Substitutions in an antibody Fv against RQC P-site tRNA stabilizing factor

The target is RQC P-site tRNA stabilizing factor from the Terrabacteria group: MRIDKYLKVSRLVKRRTLAKEVCEHGHVIVNGKVVKPGHEVNVGDELELQLPSGVRRVVIEKIAENVPAKAAAELYREV

The starting Fv, with heavy (HC) and light (LC) chains each numbered sequentially: VH: QVQLVQSGAEVKKPGASVKVSCKASGYTFTRNAIHWVRQAPGQGLEWMGYIQPRKGKTKYNEKFKGKATMTSDTSASTAYMELSSLRSDDTAVYYCARADLDSFALDYWGQGTTVTVSS VL: DIVMTQSPSTLSASVGDRVTITCKASQSVEDMLAWYQQKPGKAPKLLISDADDLESGVPSRFSGSGSGTEFTLTISSLQPDDFATYFCQQITLLGYTFGQGTKLEIK

A model of the two together, with the target as the first chain:
């Protein structure tokens, strides 16, 4: 799954277009490397999000599509 | 309860500098960015920039690059904004505000710090 | 930079009136828009996030609508406590631009 889609599905970023913008501007780090919106993510990847709201660090626990909002937090673990 | 408490009013002469403090309580200080907003007398709100306290990462409105310097002290749960080379048109109320993690909106505000620059 | 334009700049209304304040963005901000209320001598207070999400403790007579470039704040039945200045703000990575404000005055 692309990182920009993962950020939207997980609700870590509410909009896919915004998720794409944060990746394009170098605000998303996967396993210590800045990534582009099309970067493919895997279970166990460590994400760092440098957002206007703050810095978030998560580990990907699950990759799934069409996740309900109330279950979205199950897709990652905050570190 | 989340609270942001700012330092008191300042009166400065042109060319001086001022450092405004913003002490946070009631949440984990390093999770949320602190934004700074100014309001000149009788004017609207103007976004100045933010600091992410966890790593000290900043972003400035281009208008305030070289004027404002934003820092934080995580051990004191306090954000700071320093204004350099003060001019009379820097006279304003300066607010700190916390950004919400999800909406990015500014959900809690400090009471404001009035900075008056006069000769 | 995204320019946010509010209208009107000043609005005179009576208690019990329905009032609408408009905010227009120079380019799409999706629903990434907040509304704030500011009373004289006080800090702004967040009313609405994400264009239409009412903040906890905000009276239900306040509502927001819109997406893209055009947004409205509506007060369904104006109360004495509502006379204040209202600001919209876009919250995209391109900037955190406020509208110029709308002063709501007693008629």

None of these binders has been made or tested, so every structure and binding effect is a prediction.

Variant 1. HC A33S/LC Y96F is predicted to be neutral relative to the starting design. In CDR-H1, HC A33 rests against target S53, and their backbones share a hydrogen bond. Serine keeps both contacts and adds hydrogen bonds to the backbone of target P52 and G54, while HC Q52 loses its packing against G54. In CDR-L3, either ring at LC 96 lies against target P52. The added bonds bring no evident net gain, and the starting design remains the running best.

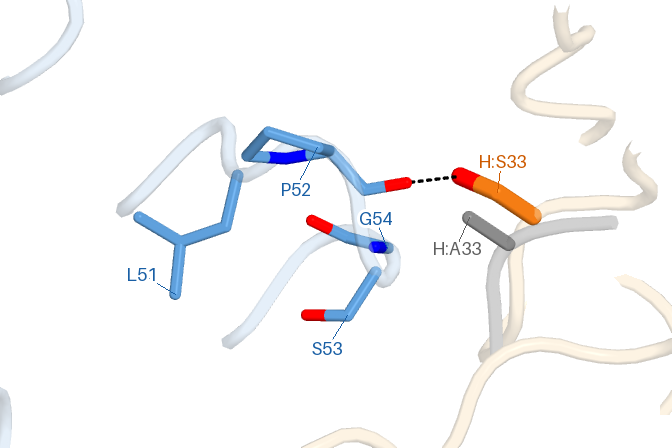
HC A33S beside target P52, S53 and G54, with the old side chain in gray, the new one in orange and target residues in blue. In every panel, a dashed line is a polar contact in that particular model; the text goes by what most predictions agree on, which may be fewer bonds.

Variant 2. With HC L101T, predicted binding is much weaker. This CDR-H3 leucine touches target S53 and hydrogen bonds to it through its own backbone. The threonine variant cannot be placed reliably on the target, so its contacts offer no explanation. A polar side chain may be unwelcome here, and leucine stays.

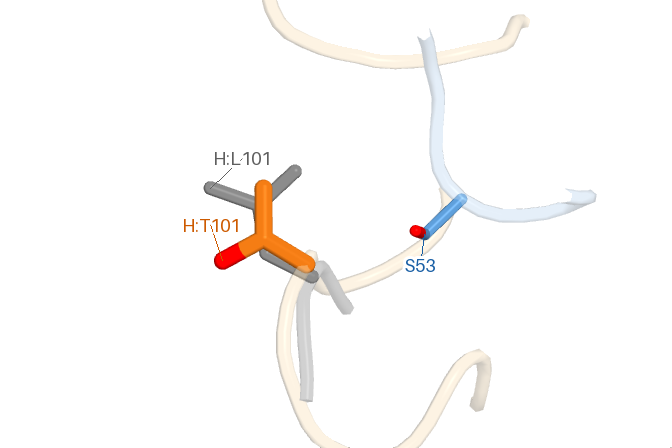
HC L101T next to target S53.

Variant 3. HC N32L leaves predicted binding about the same. Asparagine and leucine alike only graze target S53 and G54 from CDR-H1, although HC L101 gains a contact with target R56. The position seems too peripheral for added hydrophobic surface to matter, and the substitution is not kept.

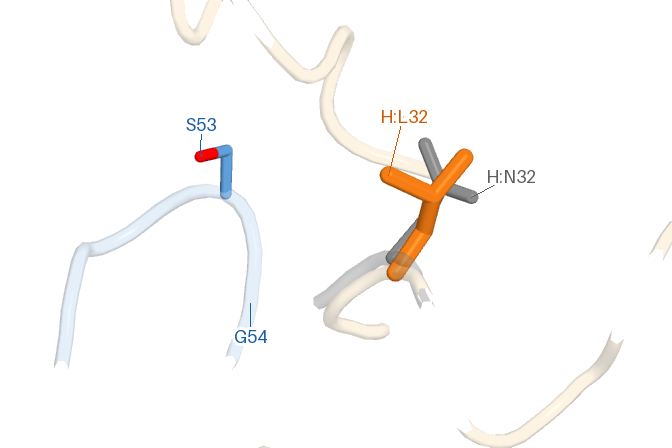
HC N32L near target S53 and G54.

Variant 4. HC Y50W, in CDR-H2, is predicted to be neutral. Both rings lie against target P52, a common pairing of an aromatic face with proline. Contacts appear elsewhere, including a backbone hydrogen bond between HC R31 and target V55, but the larger ring offers no overall advantage. The running best keeps tyrosine.

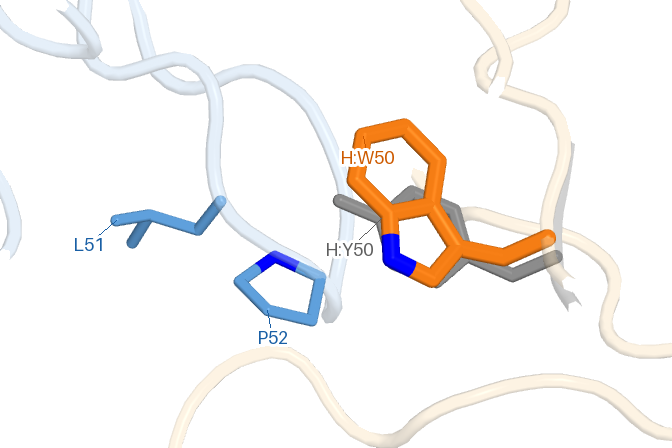
HC Y50W with target L51 and P52.

Variant 5. Predicted binding is weaker for HC A33G/Y50V, and the pair is dropped. It removes both the methyl group beside target S53 and the ring against target P52. There is no dependable model of the resulting complex. Poorer packing around this target loop is a plausible cause, but the two effects cannot be separated.

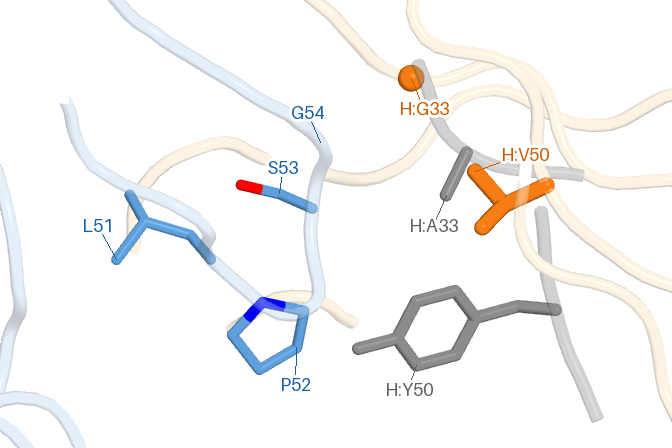
HC A33G/Y50V around target L51, P52, S53 and G54.

Variant 6. HC Y50F makes no appreciable difference to predicted binding. Phenylalanine covers target P52 as tyrosine does, which suggests, together with the tryptophan result, that the ring matters more than the hydroxyl. The starting design is still the running best.

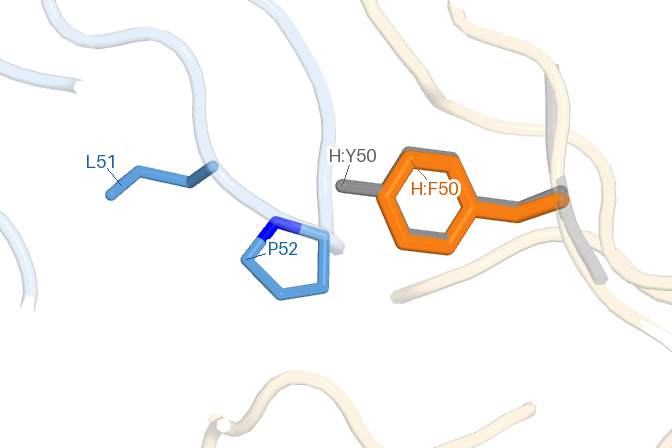
HC Y50F beside target L51 and P52.

Variant 7. HC Q52L is predicted to be strongly beneficial and becomes the running best. The CDR-H2 glutamine hydrogen bonds to the backbone of target L51 and lies against target G54 and V55. Leucine gives up the bond, keeps the packing and extends it to target Q50. HC R31 also gains a backbone hydrogen bond with target V55, and HC R54 a salt bridge with target E48. This strand surface probably suits a nonpolar side chain, which is cheaper to remove from water than an amide.

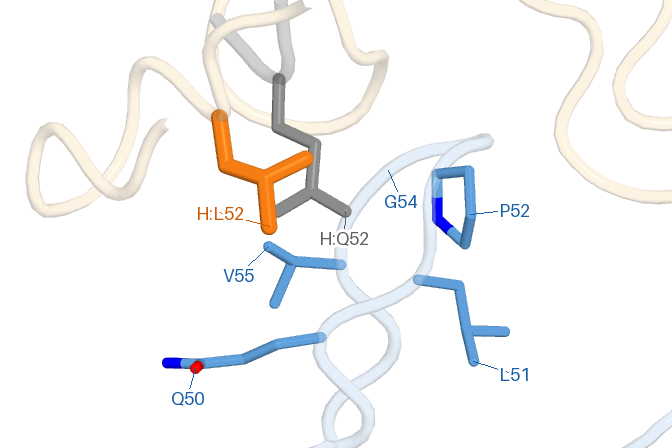
HC Q52L among target Q50, L51, G54 and V55.

Variant 8. LC E30D is predicted to be neutral and is not carried forward. In the running best, this CDR-L1 glutamate touches target T17 and hydrogen bonds to it. The shorter aspartate instead forms a salt bridge with target R15, while LC M32 and LC D50 lose their contacts with that arginine. The result looks like an even exchange of partners.

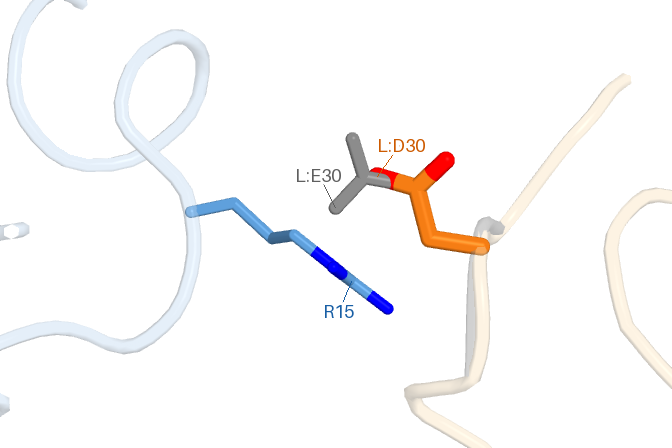
LC E30D near target R15, with the old binder laid onto the new pose.

Variant 9. Predicted binding is stronger with HC F104W/LC E30T, and both substitutions join HC Q52L in the running best. In CDR-H3, HC F104 sits against target L18, L51, P52 and S53. Tryptophan keeps these contacts and adds a hydrogen bond to S53, while LC T30 gives up target T17 and finds no lasting partner. Elsewhere, HC L101 loses its backbone bond to target S53, and LC L93 trades target L18 for H27. An indole combining broad packing with a hydrogen bond is a plausible source of the gain, but neither substitution is tried alone.

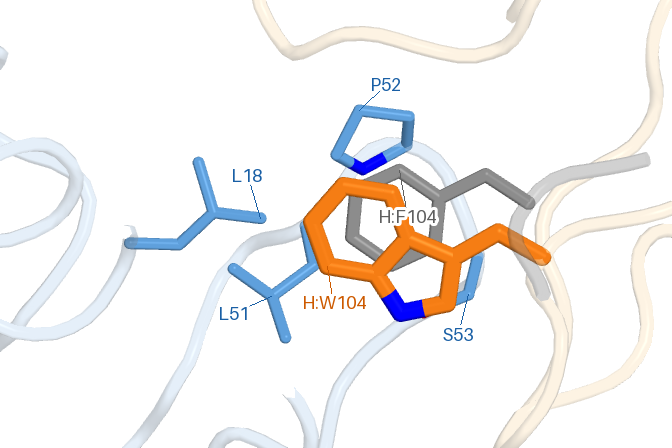
HC F104W against target L18, L51, P52 and S53.

Variant 10. HC A33L/W104S is predicted to be highly deleterious, so the running best stands. No trustworthy bound arrangement emerges, leaving only the old contacts to reason from. Serine is too small to replace the indole against target L18 and L51 to S53, and leucine may crowd the close backbone approach of HC 33 to target S53. Either or both could be responsible.

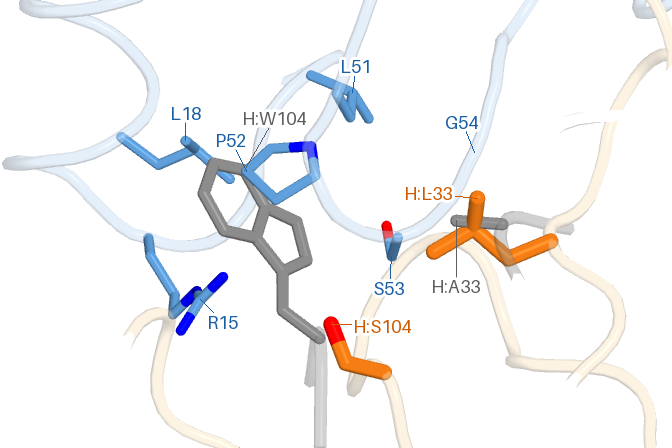
HC A33L/W104S with target L18, L51, P52 and S53.

Variant 11. LC L93K weakens predicted binding and is discarded. The CDR-L3 leucine nestles among target E21, V22, H27 and P52, whereas lysine only brushes E21 and forms no salt bridge with it. Neighboring LC L94 picks up contacts with target E21 and P52, apparently without making up the loss. Despite the nearby acid, this patch seems to favor nonpolar packing.

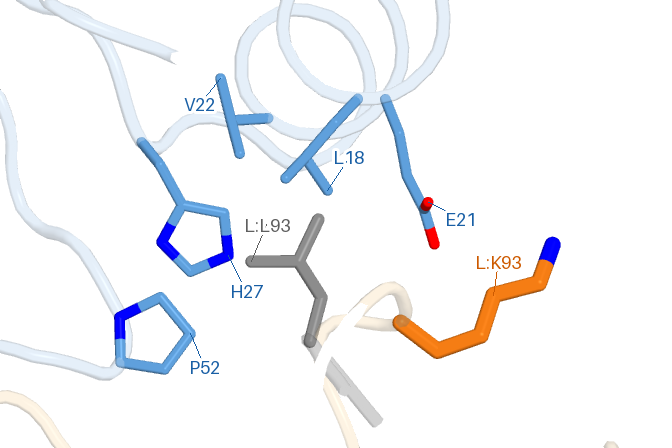
LC L93K among target E21, V22, H27 and P52.

Variant 12. For HC R31Y/W104R, predicted binding is much weaker, and neither substitution is kept. Tyrosine at HC 31 preserves the backbone hydrogen bond with target V55 but loses the salt bridge to target E78. Arginine at HC 104 still reaches target L18 and S53, but loses L51, P52 and the hydrogen bond to S53. The bridge from HC R54 to target E48 also disappears. Lost charge pairing and a charge placed in a largely nonpolar site may both contribute.

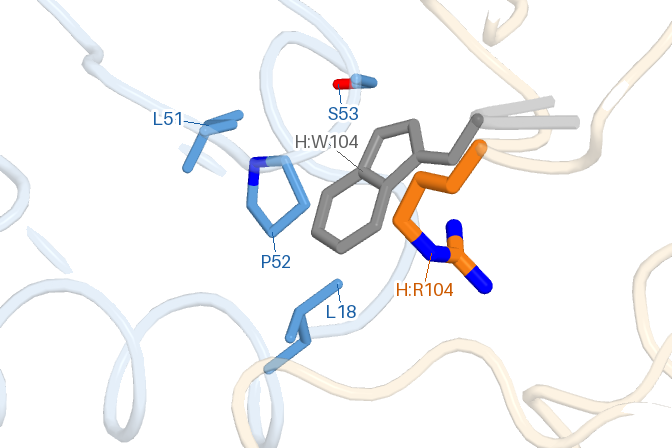
HC W104R beside target L18, L51, P52 and S53.

Variant 13. LC Y96F on its own is predicted to be neutral. The ring stays against target P52, and HC L101 regains its backbone hydrogen bond to target S53. As at HC 50, the hydroxyl appears dispensable, but removing it gains nothing and tyrosine is retained.

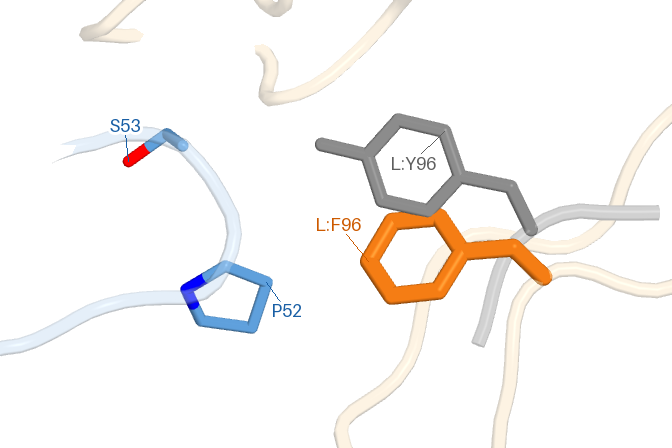
LC Y96F next to target P52 and S53.

Variant 14. HC Y50F/K57G is predicted to be deleterious and is set aside. Phenylalanine maintains the contact with target P52, but glycine loses the hydrogen bond and packing that the CDR-H2 lysine makes with target Q50. Since HC Y50F alone is neutral in variant 6, albeit on an earlier background, HC K57G is the likelier cause, through lost contact or a more flexible loop.

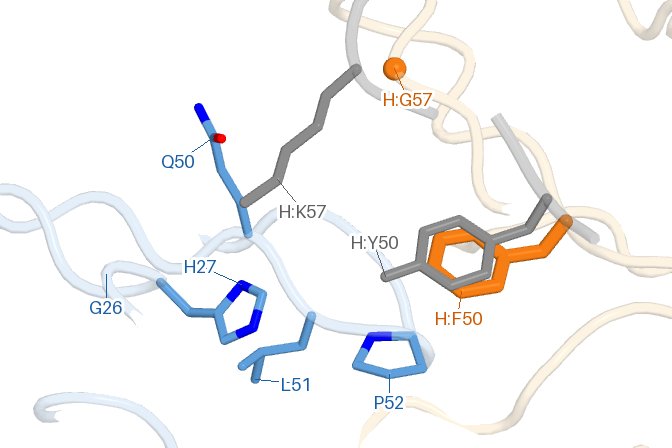
HC Y50F/K57G with target H27, Q50, L51 and P52.

Variant 15. HC K55I gives stronger predicted binding and enters the running best. The CDR-H2 lysine forms a salt bridge with target E48, whereas isoleucine lies against target Q50 and V55, the same surface that HC L52 covers. The gain comes even though HC R54 loses its own bridge to target E48 and HC K57 its packing on target Q50. A wider nonpolar patch is probably worth more here than charge pairs that compete with water.

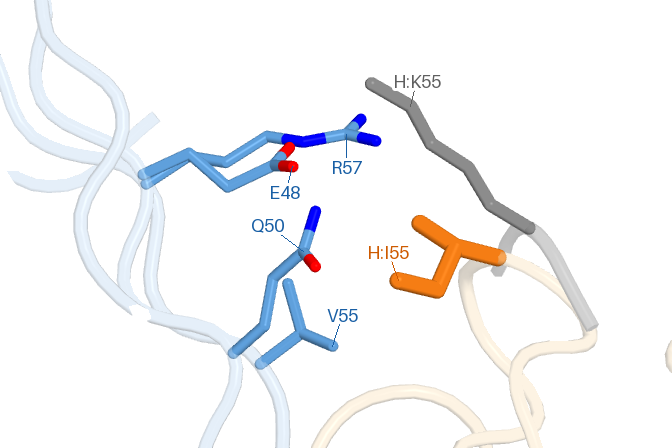
HC K55I near target E48, Q50, V55 and R57.

Variant 16. Predicted binding is essentially unchanged by HC L101V, which is not adopted. In this background leucine only skims target S53 and G54, and valine skims S53. HC R31 loses its backbone bond to target V55 at no evident cost. Valine resembles threonine in shape, so the loss in variant 2 may reflect polarity, although the position also has closer target contacts in that earlier background.

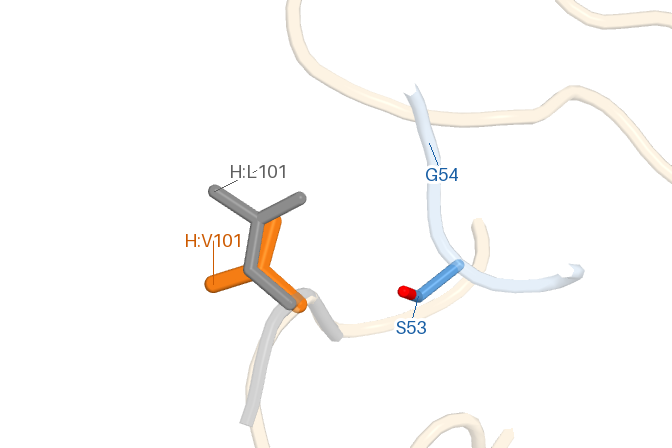
HC L101V beside target S53 and G54.

Variant 17. HC Y50H/L52H is predicted to be deleterious, and the running best is unchanged. Histidine at HC 50 hardly reaches target P52. Histidine at HC 52 touches target P52, G54 and V55 and bonds to the backbone of L51, but loses Q50. HC R54 gains a bond to the backbone of target V55 as HC R31 loses one. The result fits the preference for nonpolar packing inferred from variant 7, although either histidine could account for it.

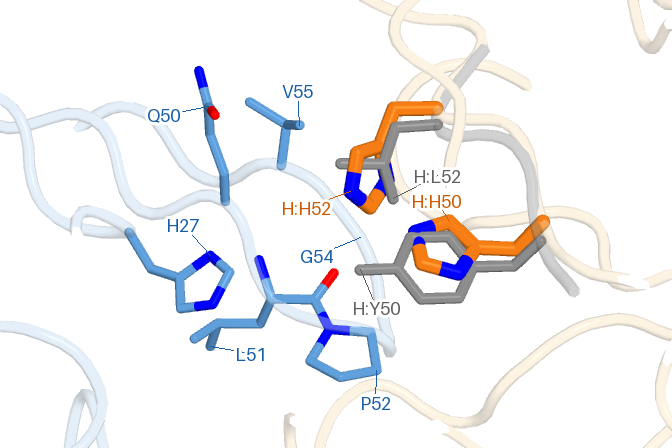
HC Y50H/L52H around target Q50, L51, P52, G54 and V55.

The best design overall is variant 15, which carries HC Q52L/K55I/F104W and LC E30T. Its interface is modelled with confidence, and its predicted binding is much stronger than that of the starting design.

Its sequence is: VH: QVQLVQSGAEVKKPGASVKVSCKASGYTFTRNAIHWVRQAPGQGLEWMGYILPRIGKTKYNEKFKGKATMTSDTSASTAYMELSSLRSDDTAVYYCARADLDSWALDYWGQGTTVTVSS VL: DIVMTQSPSTLSASVGDRVTITCKASQSVTDMLAWYQQKPGKAPKLLISDADDLESGVPSRFSGSGSGTEFTLTISSLQPDDFATYFCQQITLLGYTFGQGTKLEIK

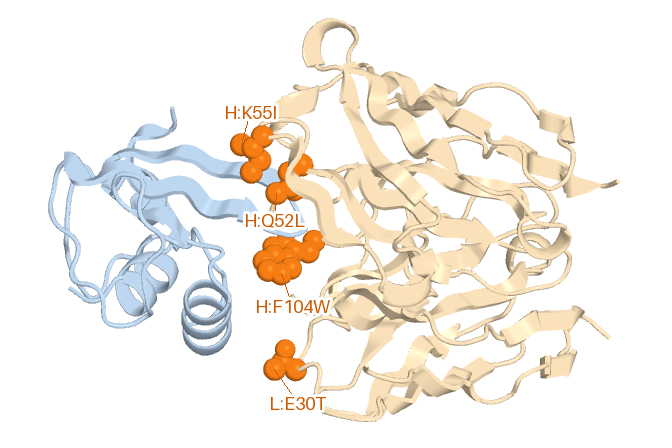
The whole final complex, with the target in pale blue, the binder in pale orange and the side chains that differ from the start as orange spheres.

The predictions favor a binder that encloses the target loop at P52 and S53 and covers the adjoining strands with nonpolar side chains. Leucine at HC 52 and isoleucine at HC 55, both against target Q50 and V55, have the clearest support, since each helps alone despite replacing a polar interaction. Tryptophan is favored at HC 104, where it spans target L18 and the loop, though its benefit is seen only together with LC E30T.

Around target P52, the models accept tyrosine, phenylalanine or tryptophan at HC 50 and tyrosine or phenylalanine at LC 96, and they prefer leucine to lysine at LC 93. Alanine or serine fits at HC 33, and HC H35 bonds to the loop's backbone. At the polar rim, HC K57 appears worth keeping for its bond to target Q50. Salt bridges join HC R31 to target E78, LC D31 to target R15 and LC D50 to target K14, though no variant isolates their value.

The predictions argue against threonine at HC 101, lysine at LC 93 and probably glycine at HC 57. On the evidence of paired substitutions only, they also disfavor serine or arginine at HC 104, glycine or leucine at HC 33, valine or histidine at HC 50, and histidine at HC 52. Against this target, well-placed nonpolar packing improves predicted binding more reliably than extra hydrogen bonds or salt bridges do.